# A nanobody against the DRBM domain of Nitratiruptor ribonuclease 3

The nanobody covers a patch on the double-stranded RNA-binding (DRBM) domain of ribonuclease 3 from Nitratiruptor sp., where an exposed strand runs beside the C-terminal helix. Every structure and every effect on binding described here comes from a model's assessment of the interface, not from measurement.

Target sequence: DFKTALQEFTQAHYGITPTYKLLGSSGPDHKKEFEVAVLLHEETISTAKGRSKKAAQQEAAKEALKILKA

Starting nanobody: QVQLVETGGGLVQPGGSLRLSCTASGFSVSKHAMTWYRQAPGKQRELVAVIISIINKTNYTDSVRGRFTISRDNTKNMVYLQMNSLKPEDTAVYYCNVGGSDSWGQGTQVTVSS

Predicted complex (target, then binder):
Amino acid sequence: DFKTALQEFTQAHYGITPTYKLLGSSGPDHKKEFEVAVLLHEETISTAKGRSKKAAQQEAAKEALKILKA
Amino acid sequence: QVQLVETGGGLVQPGGSLRLSCTASGFSVSKHAMTWYRQAPGKQRELVAVIISIINKTNYTDSVRGRFTISRDNTKNMVYLQMNSLKPEDTAVYYCNVGGSDSWGQGTQVTVSS
Repeated sequence: DFKTALQEFTQAHYGITPTYKLLGSSGPDHKKEFEVAVLLHEETISTAKGRSKKAAQQEAAKEALKILKA
Repeated sequence: QVQLVETGGGLVQPGGSLRLSCTASGFSVSKHAMTWYRQAPGKQRELVAVIISIINKTNYTDSVRGRFTISRDNTKNMVYLQMNSLKPEDTAVYYCNVGGSDSWGQGTQVTVSS
């Protein structure tokens, strides 16, 4: 689970708990797409899209881990 | 609207240096993780360098570590990639990116050839 992995990583390395913000949604109701940002304090680390808010959060966490571990 | 414009690419001999610039508009580079990616012909885009303010972190993929330096100028809203000791393997189109978004500029071509 990428959200759990991200939280464990950022807490262990930086003492920061990541937060998630819904940036918006688009598309027809039956094909709605959500966009979410992952932040450390006030800095946006990554954004991602998904078919649900939860899916978008998981994708954003995955991308954030790639950026943080680079 | 978010825009990223990469400049500074060119043709250089092996061992040479180039400095790439990324001009950002529509957001502040000081509030977002900023990255450089590159894409060689026939390959997928790969992450090259990252700069993150809140944790004072710069980091690099192994193949460029020690040769490339990412930096930024918050006043000019710009991000840089200083590339030293260039190798033919560094030949690619280079892109800057904000937070792993799907918003890409045109990129700037770097060609390292004797």

Residues are numbered sequentially along each chain, not by an antibody scheme. The target's strand runs from Glu43 to Lys49, and its helix presents Glu63, Ile67 and Leu68, followed by Ala70. Tyr14, Leu40 and His41 lie to one side. The binder's CDR1 and CDR3 form backbone hydrogen bonds with the strand, while CDR2 lies over the neighboring, largely nonpolar surface. Each mutant is made from the incumbent, the best design so far, and compared with it.

1. G100V alters a CDR3 glycine that only grazes target Thr47, Glu63 and Ile67. The edit is predicted to diminish binding, and the starting design stays. The valine packs against Glu63 and Ile67, but binder Gly99 loses its backbone hydrogen bond to target Thr47, and binder Ile52 leaves target Leu68. A branched side chain probably pushes the loop away from the strand.

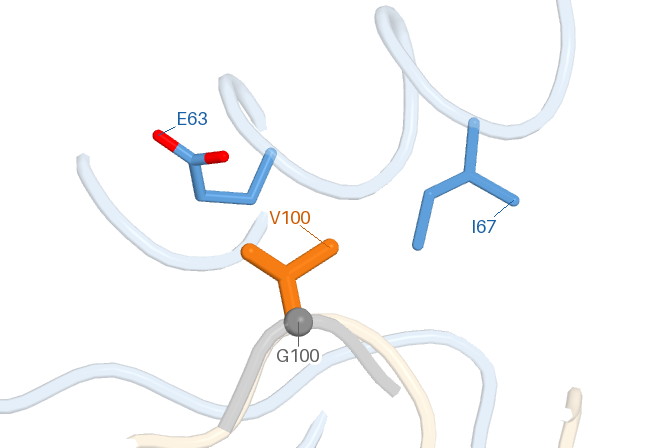
G100V beside target Glu63 and Ile67, with the old side chain gray, the new one orange and target residues blue. Each close-up shows one of several predicted models, with close polar atoms joined by dashes; the description keeps to bonds found in a majority of the models.

2. G99D/G100A replaces that glycine and its neighbor Gly99, whose backbone bonds to target Thr47. The mutant is expected to be a stronger binder and becomes the incumbent. Asp99 keeps the bond and lies along target Thr44, Ser46 and Thr47, while Ala100 touches Ser46 and Ile67. Modest side chains may fill space and steady the loop without displacing it, though neither edit can be credited alone.

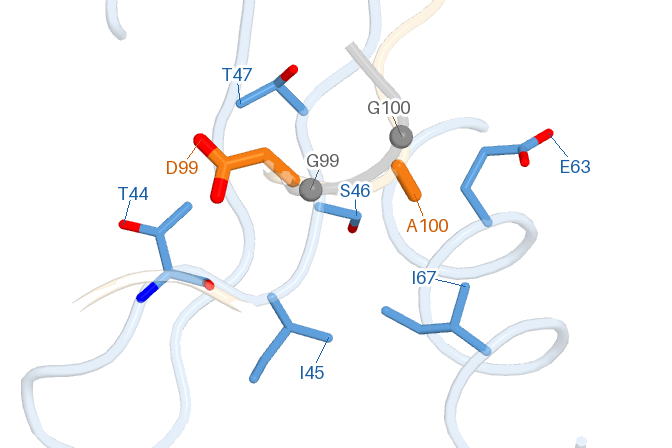
G99D/G100A with target Thr44 to Thr47, Glu63 and Ile67.

3. H32T/D99G changes CDR1 His32, which rests on target Thr44, and removes the aspartate lying along Thr44, Ser46 and Thr47. The calculation disfavors the pair. Both new residues make only glancing contact, and the backbone bond from position 99 disappears. A looser hold on the strand is the likely cost.

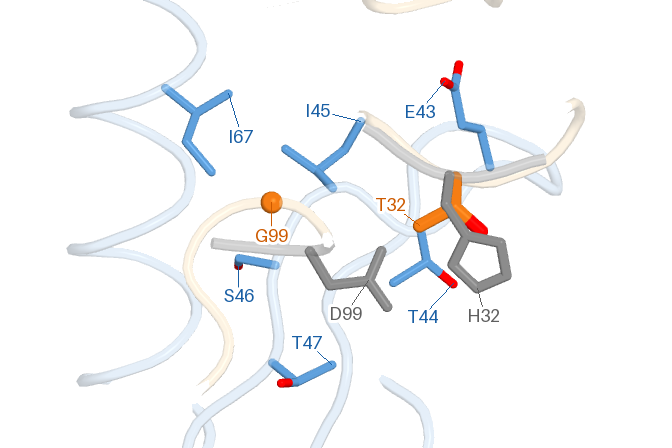
H32T/D99G with target Glu43 to Thr47 and Ile67.

4. D99P/S101I replaces the same aspartate and Ser101, which just brushes target Thr47. By the model, this mutant is far less likely to bind, and no reliable pose emerges. Proline lacks an amide hydrogen and restricts the backbone, which could upset strand pairing, but the isoleucine may be equally responsible.

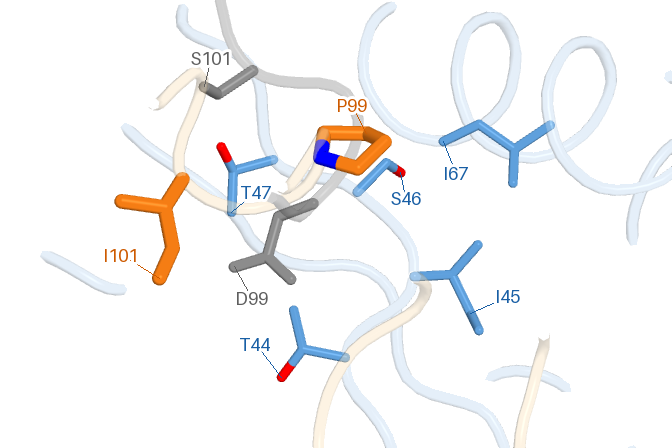
D99P/S101I with target Thr44 to Thr47 and Ile67.

5. V50Q/A100K exchanges two small residues that touch target Ile67, the alanine also meeting Ser46. It is predicted to diminish binding sharply. Gln50 bonds to the backbone of target Ile45, and Lys100 lies on Thr44, Ser46 and Thr47, but binder Lys31 and Ala33 both lose their backbone bonds to Thr44. The longer polar side chains appear to shift the binder out of register.

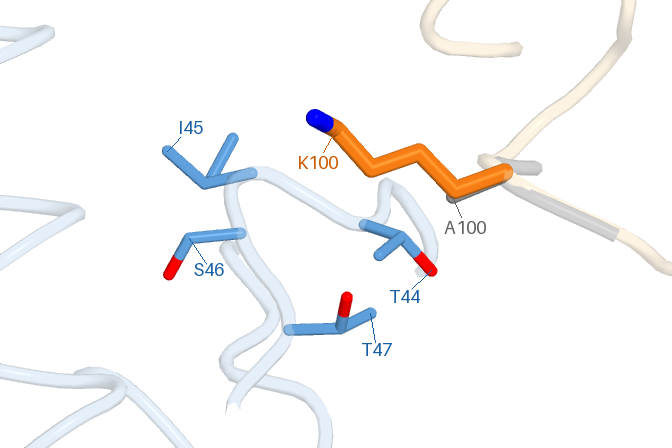
A100K with target Thr44 to Thr47, the old binder laid onto the new pose.

6. S53L/S101L puts leucines at CDR2 Ser53, whose backbone bonds to target Glu43, and at Ser101, on the fringe of Thr47. A much weaker binder is expected. The model cannot place it with confidence, so there are no contacts to explain the loss, although this is the second such result with a bulky nonpolar residue at 101.

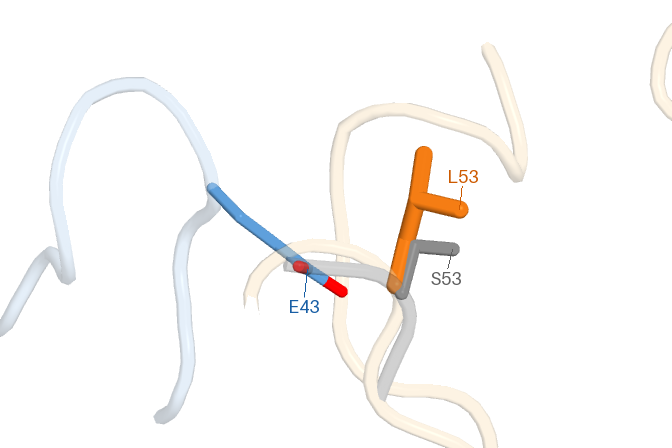
S53L beside target Glu43.

7. D99Y/A100S changes the CDR3 pair that covers target Thr44, Ser46, Thr47 and Ile67. The calculation strongly disfavors it. Tyr99 touches only Ser46 and lacks the backbone bond to Thr47, while Ser100 scarcely reaches the target. The ring may be too large to let the loop lie against the strand.

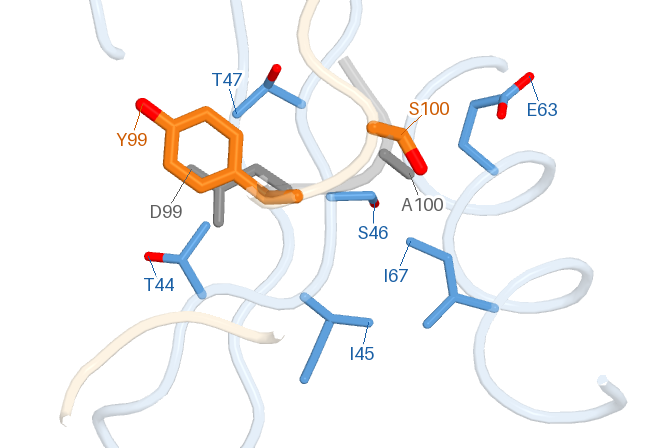
D99Y/A100S with target Thr44 to Thr47, Glu63 and Ile67.

8. T35I/S53K alters CDR1 Thr35, in slight contact with target Ile67, and Ser53, bonded through its backbone to target Glu43. The pair is predicted to boost binding, and both edits are carried forward. Ile35 packs on Ile67, and Lys53 keeps the backbone bond, although binder Ala100 leaves target Ser46. Better nonpolar cover of the helix is a plausible reason. The lysine's charge may also suit the acidic neighborhood, but no salt bridge appears and the two effects cannot be separated.

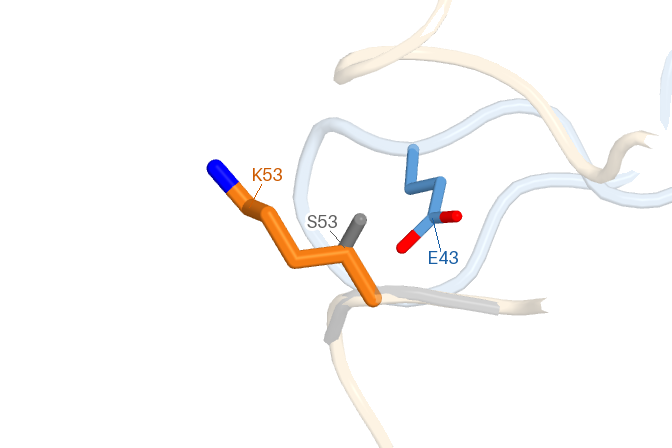
S53K beside target Glu43.

9. K57L replaces a CDR2 lysine that packs on target Leu68 and hydrogen-bonds to its backbone. By the model, the mutant is more likely to bind, and it takes over as incumbent. Leu57 gives up the bond but keeps the packing. Binder Ile55 replaces Ile54 against target Leu40, and binder Asp102 recovers a salt bridge to target Lys49 that the starting design had. Leucine probably suits this nonpolar spot because it covers Leu68 without drawing a charge away from water.

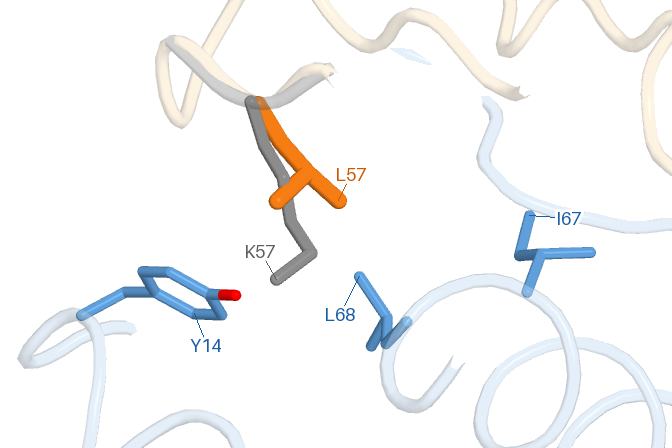
K57L with target Tyr14, Ile67 and Leu68.

10. H32Q changes only the histidine resting on target Thr44. This mutant is expected to be a much weaker binder. Gln32 still packs on Thr44, so the contacts do not account for the drop. The flat ring may provide a fit, or support for CDR1, that a flexible amide cannot.

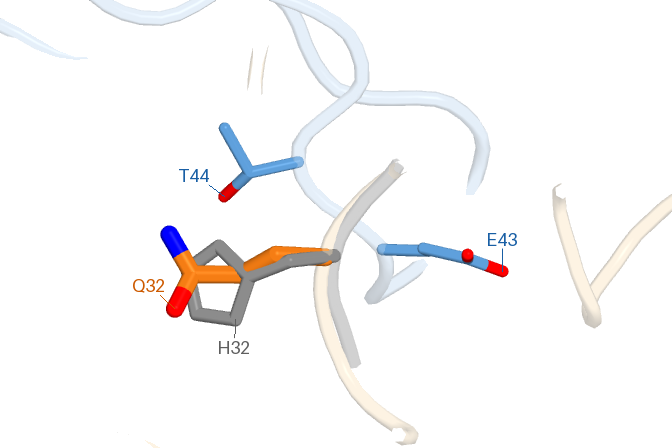
H32Q with target Glu43 and Thr44.

11. H32T/D99R replaces that histidine together with Asp99, which also touches target Thr44, as well as Ser46 and Thr47. It is heavily disfavored by the calculation. Thr32 stays on Thr44. Arg99 keeps the backbone bond to Thr47 and reaches the helix, forming a salt bridge with target Glu63 but approaching the like-charged Lys66. Binder Leu47 loses target Ile67 and Ala70. Repulsion, poorer packing or the missing histidine could each outweigh the new ion pair.

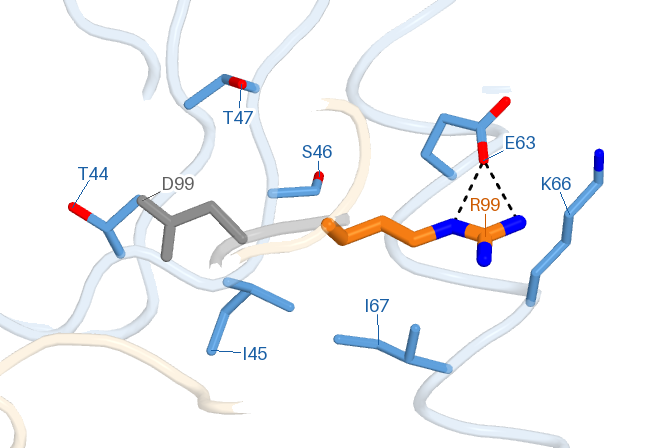
D99R with target Thr44 to Thr47, Glu63, Lys66 and Ile67.

12. A33N/I54F enlarges Ala33, which pairs with the backbone of target Thr44 and packs on Ile45, and Ile54, which touches His41 and Glu43 and bonds to the latter through its backbone. A steep fall in binding is predicted, with no dependable pose. Asparagine may crowd the paired strands, or the phenyl ring may not fit beside His41.

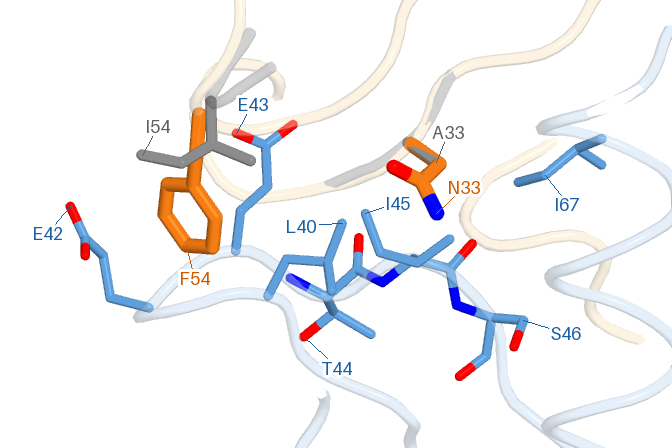
A33N/I54F laid onto the earlier design's pose, with target Leu40, Glu42 to Ser46 and Ile67.

13. I52K/I55V changes two CDR2 isoleucines, the first against target Ile45 and the second against Tyr14 and Leu40. The model rates binding as far less likely and settles on no trustworthy complex. Burying a lysine against Ile45 would be costly, and the shorter valine may cover less surface.

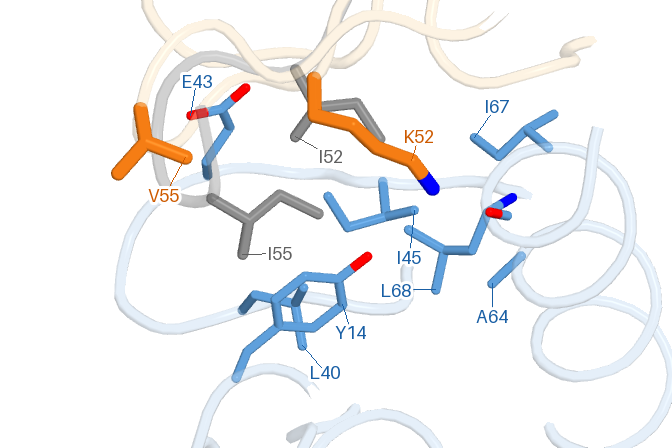
I52K/I55V laid onto the earlier design's pose, with target Tyr14, Leu40, Glu43, Ile45, Ala64, Ile67 and Leu68.

14. I55T/D99T puts threonines in place of the isoleucine on target Tyr14 and Leu40 and the aspartate along Thr44, Ser46 and Thr47. The result is expected to be a weaker binder. Thr99 keeps the backbone bond and adds another hydrogen bond to Thr47. Thr55 retains only Tyr14, leaving Leu40 to binder Ile54, and binder Leu47 slips off target Ile67. The extra bond perhaps fails to repay the thinner nonpolar packing.

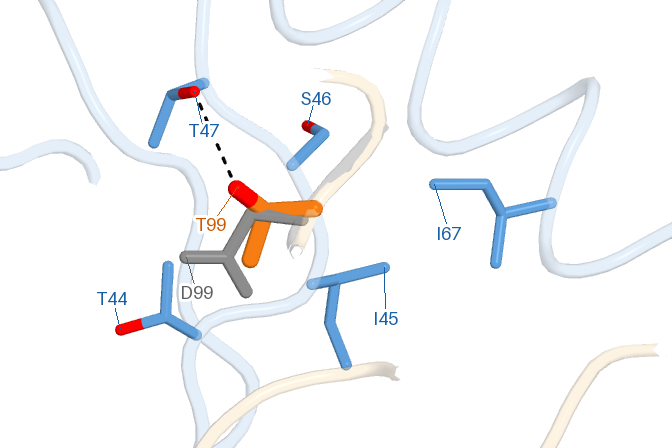
D99T with target Thr44 to Thr47 and Ile67.

15. K53S/D99G restores two starting residues, at positions whose backbones bond to target Glu43 and Thr47, respectively. The reversal is predicted to diminish binding greatly. Both bonds survive, but the aspartate's packing along the strand is gone, and binder Leu47 loses target Ile67. The backbone bonds alone seem insufficient to preserve the fit.

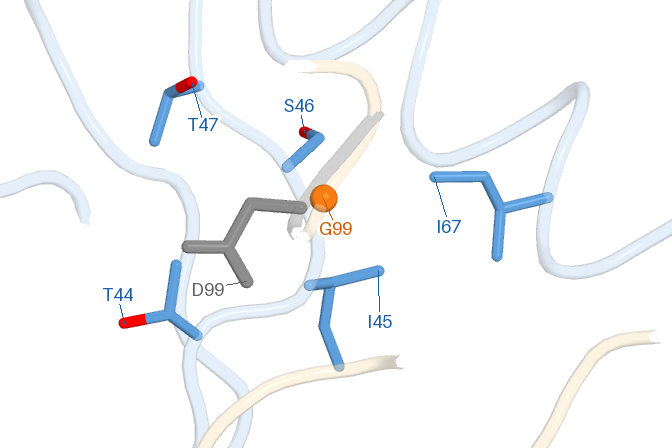
D99G with target Thr44 to Thr47 and Ile67.

16. K53A/D99G trims the same two residues, bonded to target Glu43 and Thr47, this time with alanine at 53. The calculation disfavors it by a wide margin. Again both bonds persist, while binder Asn59 loses its hydrogen bond to the backbone of target Leu68. With the previous mutant, this suggests that Lys53, Asp99 or both contribute through their side chains.

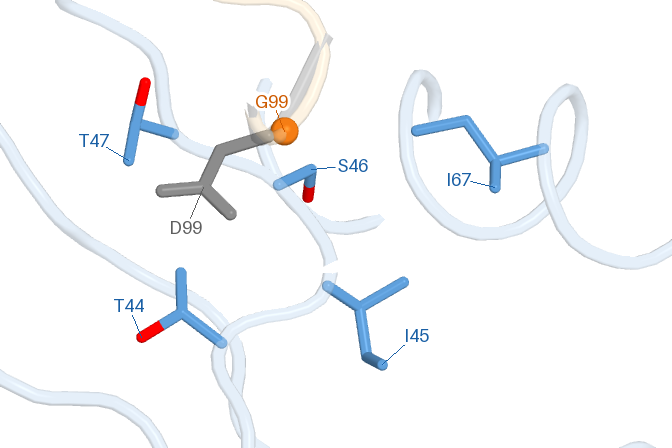
D99G with target Thr44 to Thr47 and Ile67.

17. I52L/S101I swaps the isoleucine on target Ile45 for its isomer and enlarges the serine at the edge of Thr47. The mutant is expected to be a far weaker binder and has no credible pose. Leucine's different branching could matter, but isoleucine at 101 has accompanied this outcome before.

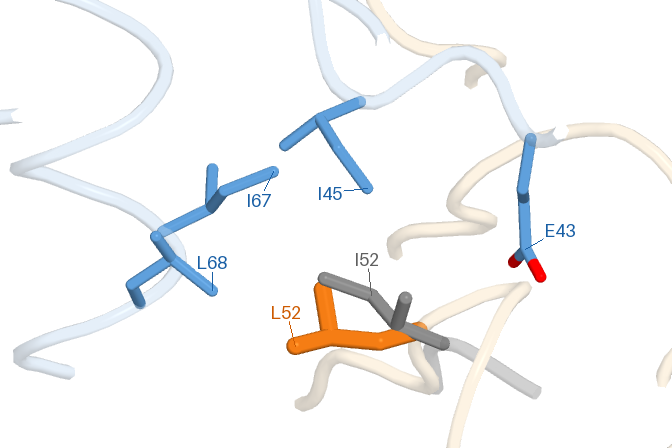
I52L laid onto the earlier design's pose, with target Glu43, Ile45, Ile67 and Leu68.

18. A33G/S101M removes the methyl group that meets target Ile45 and lengthens the serine near Thr47. Binding is much less likely by the model, which again yields no convincing complex. Glycine may loosen the pairing with target Thr44. Every larger nonpolar residue tried at 101 also coincides with loss of the pose, although none is tested alone.

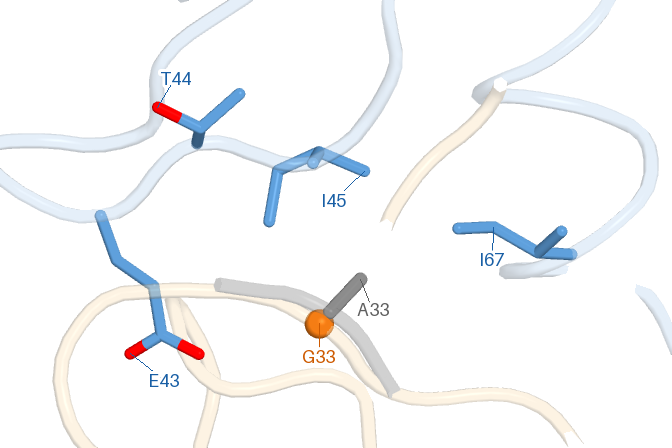
A33G laid onto the earlier design's pose, with target Glu43 to Ile45 and Ile67.

The best design overall is mutant 9, which carries T35I/S53K/K57L/G99D/G100A. It has a confidently modelled interface and is expected to be a far stronger binder than the starting nanobody.

Final sequence: QVQLVETGGGLVQPGGSLRLSCTASGFSVSKHAMIWYRQAPGKQRELVAVIIKIINLTNYTDSVRGRFTISRDNTKNMVYLQMNSLKPEDTAVYYCNVDASDSWGQGTQVTVSS

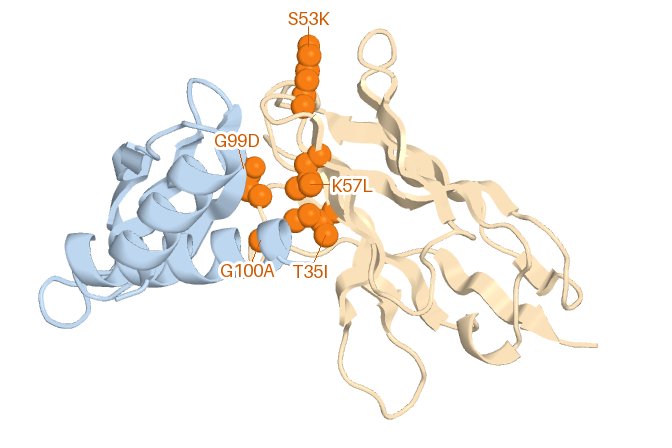
The final complex, with the target pale blue, the binder pale orange and side chains that differ from the start as orange spheres.

The predictions favor a binder that pairs closely with the target's exposed strand. The backbones of binder Lys31 and Ala33 bond to target Thr44, those of Lys53 and Ile54 to Glu43, and that of Asp99 to Thr47, while Asp102 forms a salt bridge with Lys49. His32 is preferred even to a glutamine making the same contact. Small side chains appear to suit binder positions 33, 100 and 101, and a compact aspartate suits 99, though much of this evidence comes from paired edits.

Beside the strand, the predictions favor aliphatic cover: binder Ile35, Leu47 and Val50 on target Ile67, Ile52 on Ile45, Ile55 on Tyr14 and Leu40, and Leu57 on Leu68. They argue against polar or charged replacements in this cluster and against bulk at CDR3 positions 99 to 101. An added hydrogen bond or salt bridge is not expected to help if it comes at the cost of strand pairing or nonpolar packing.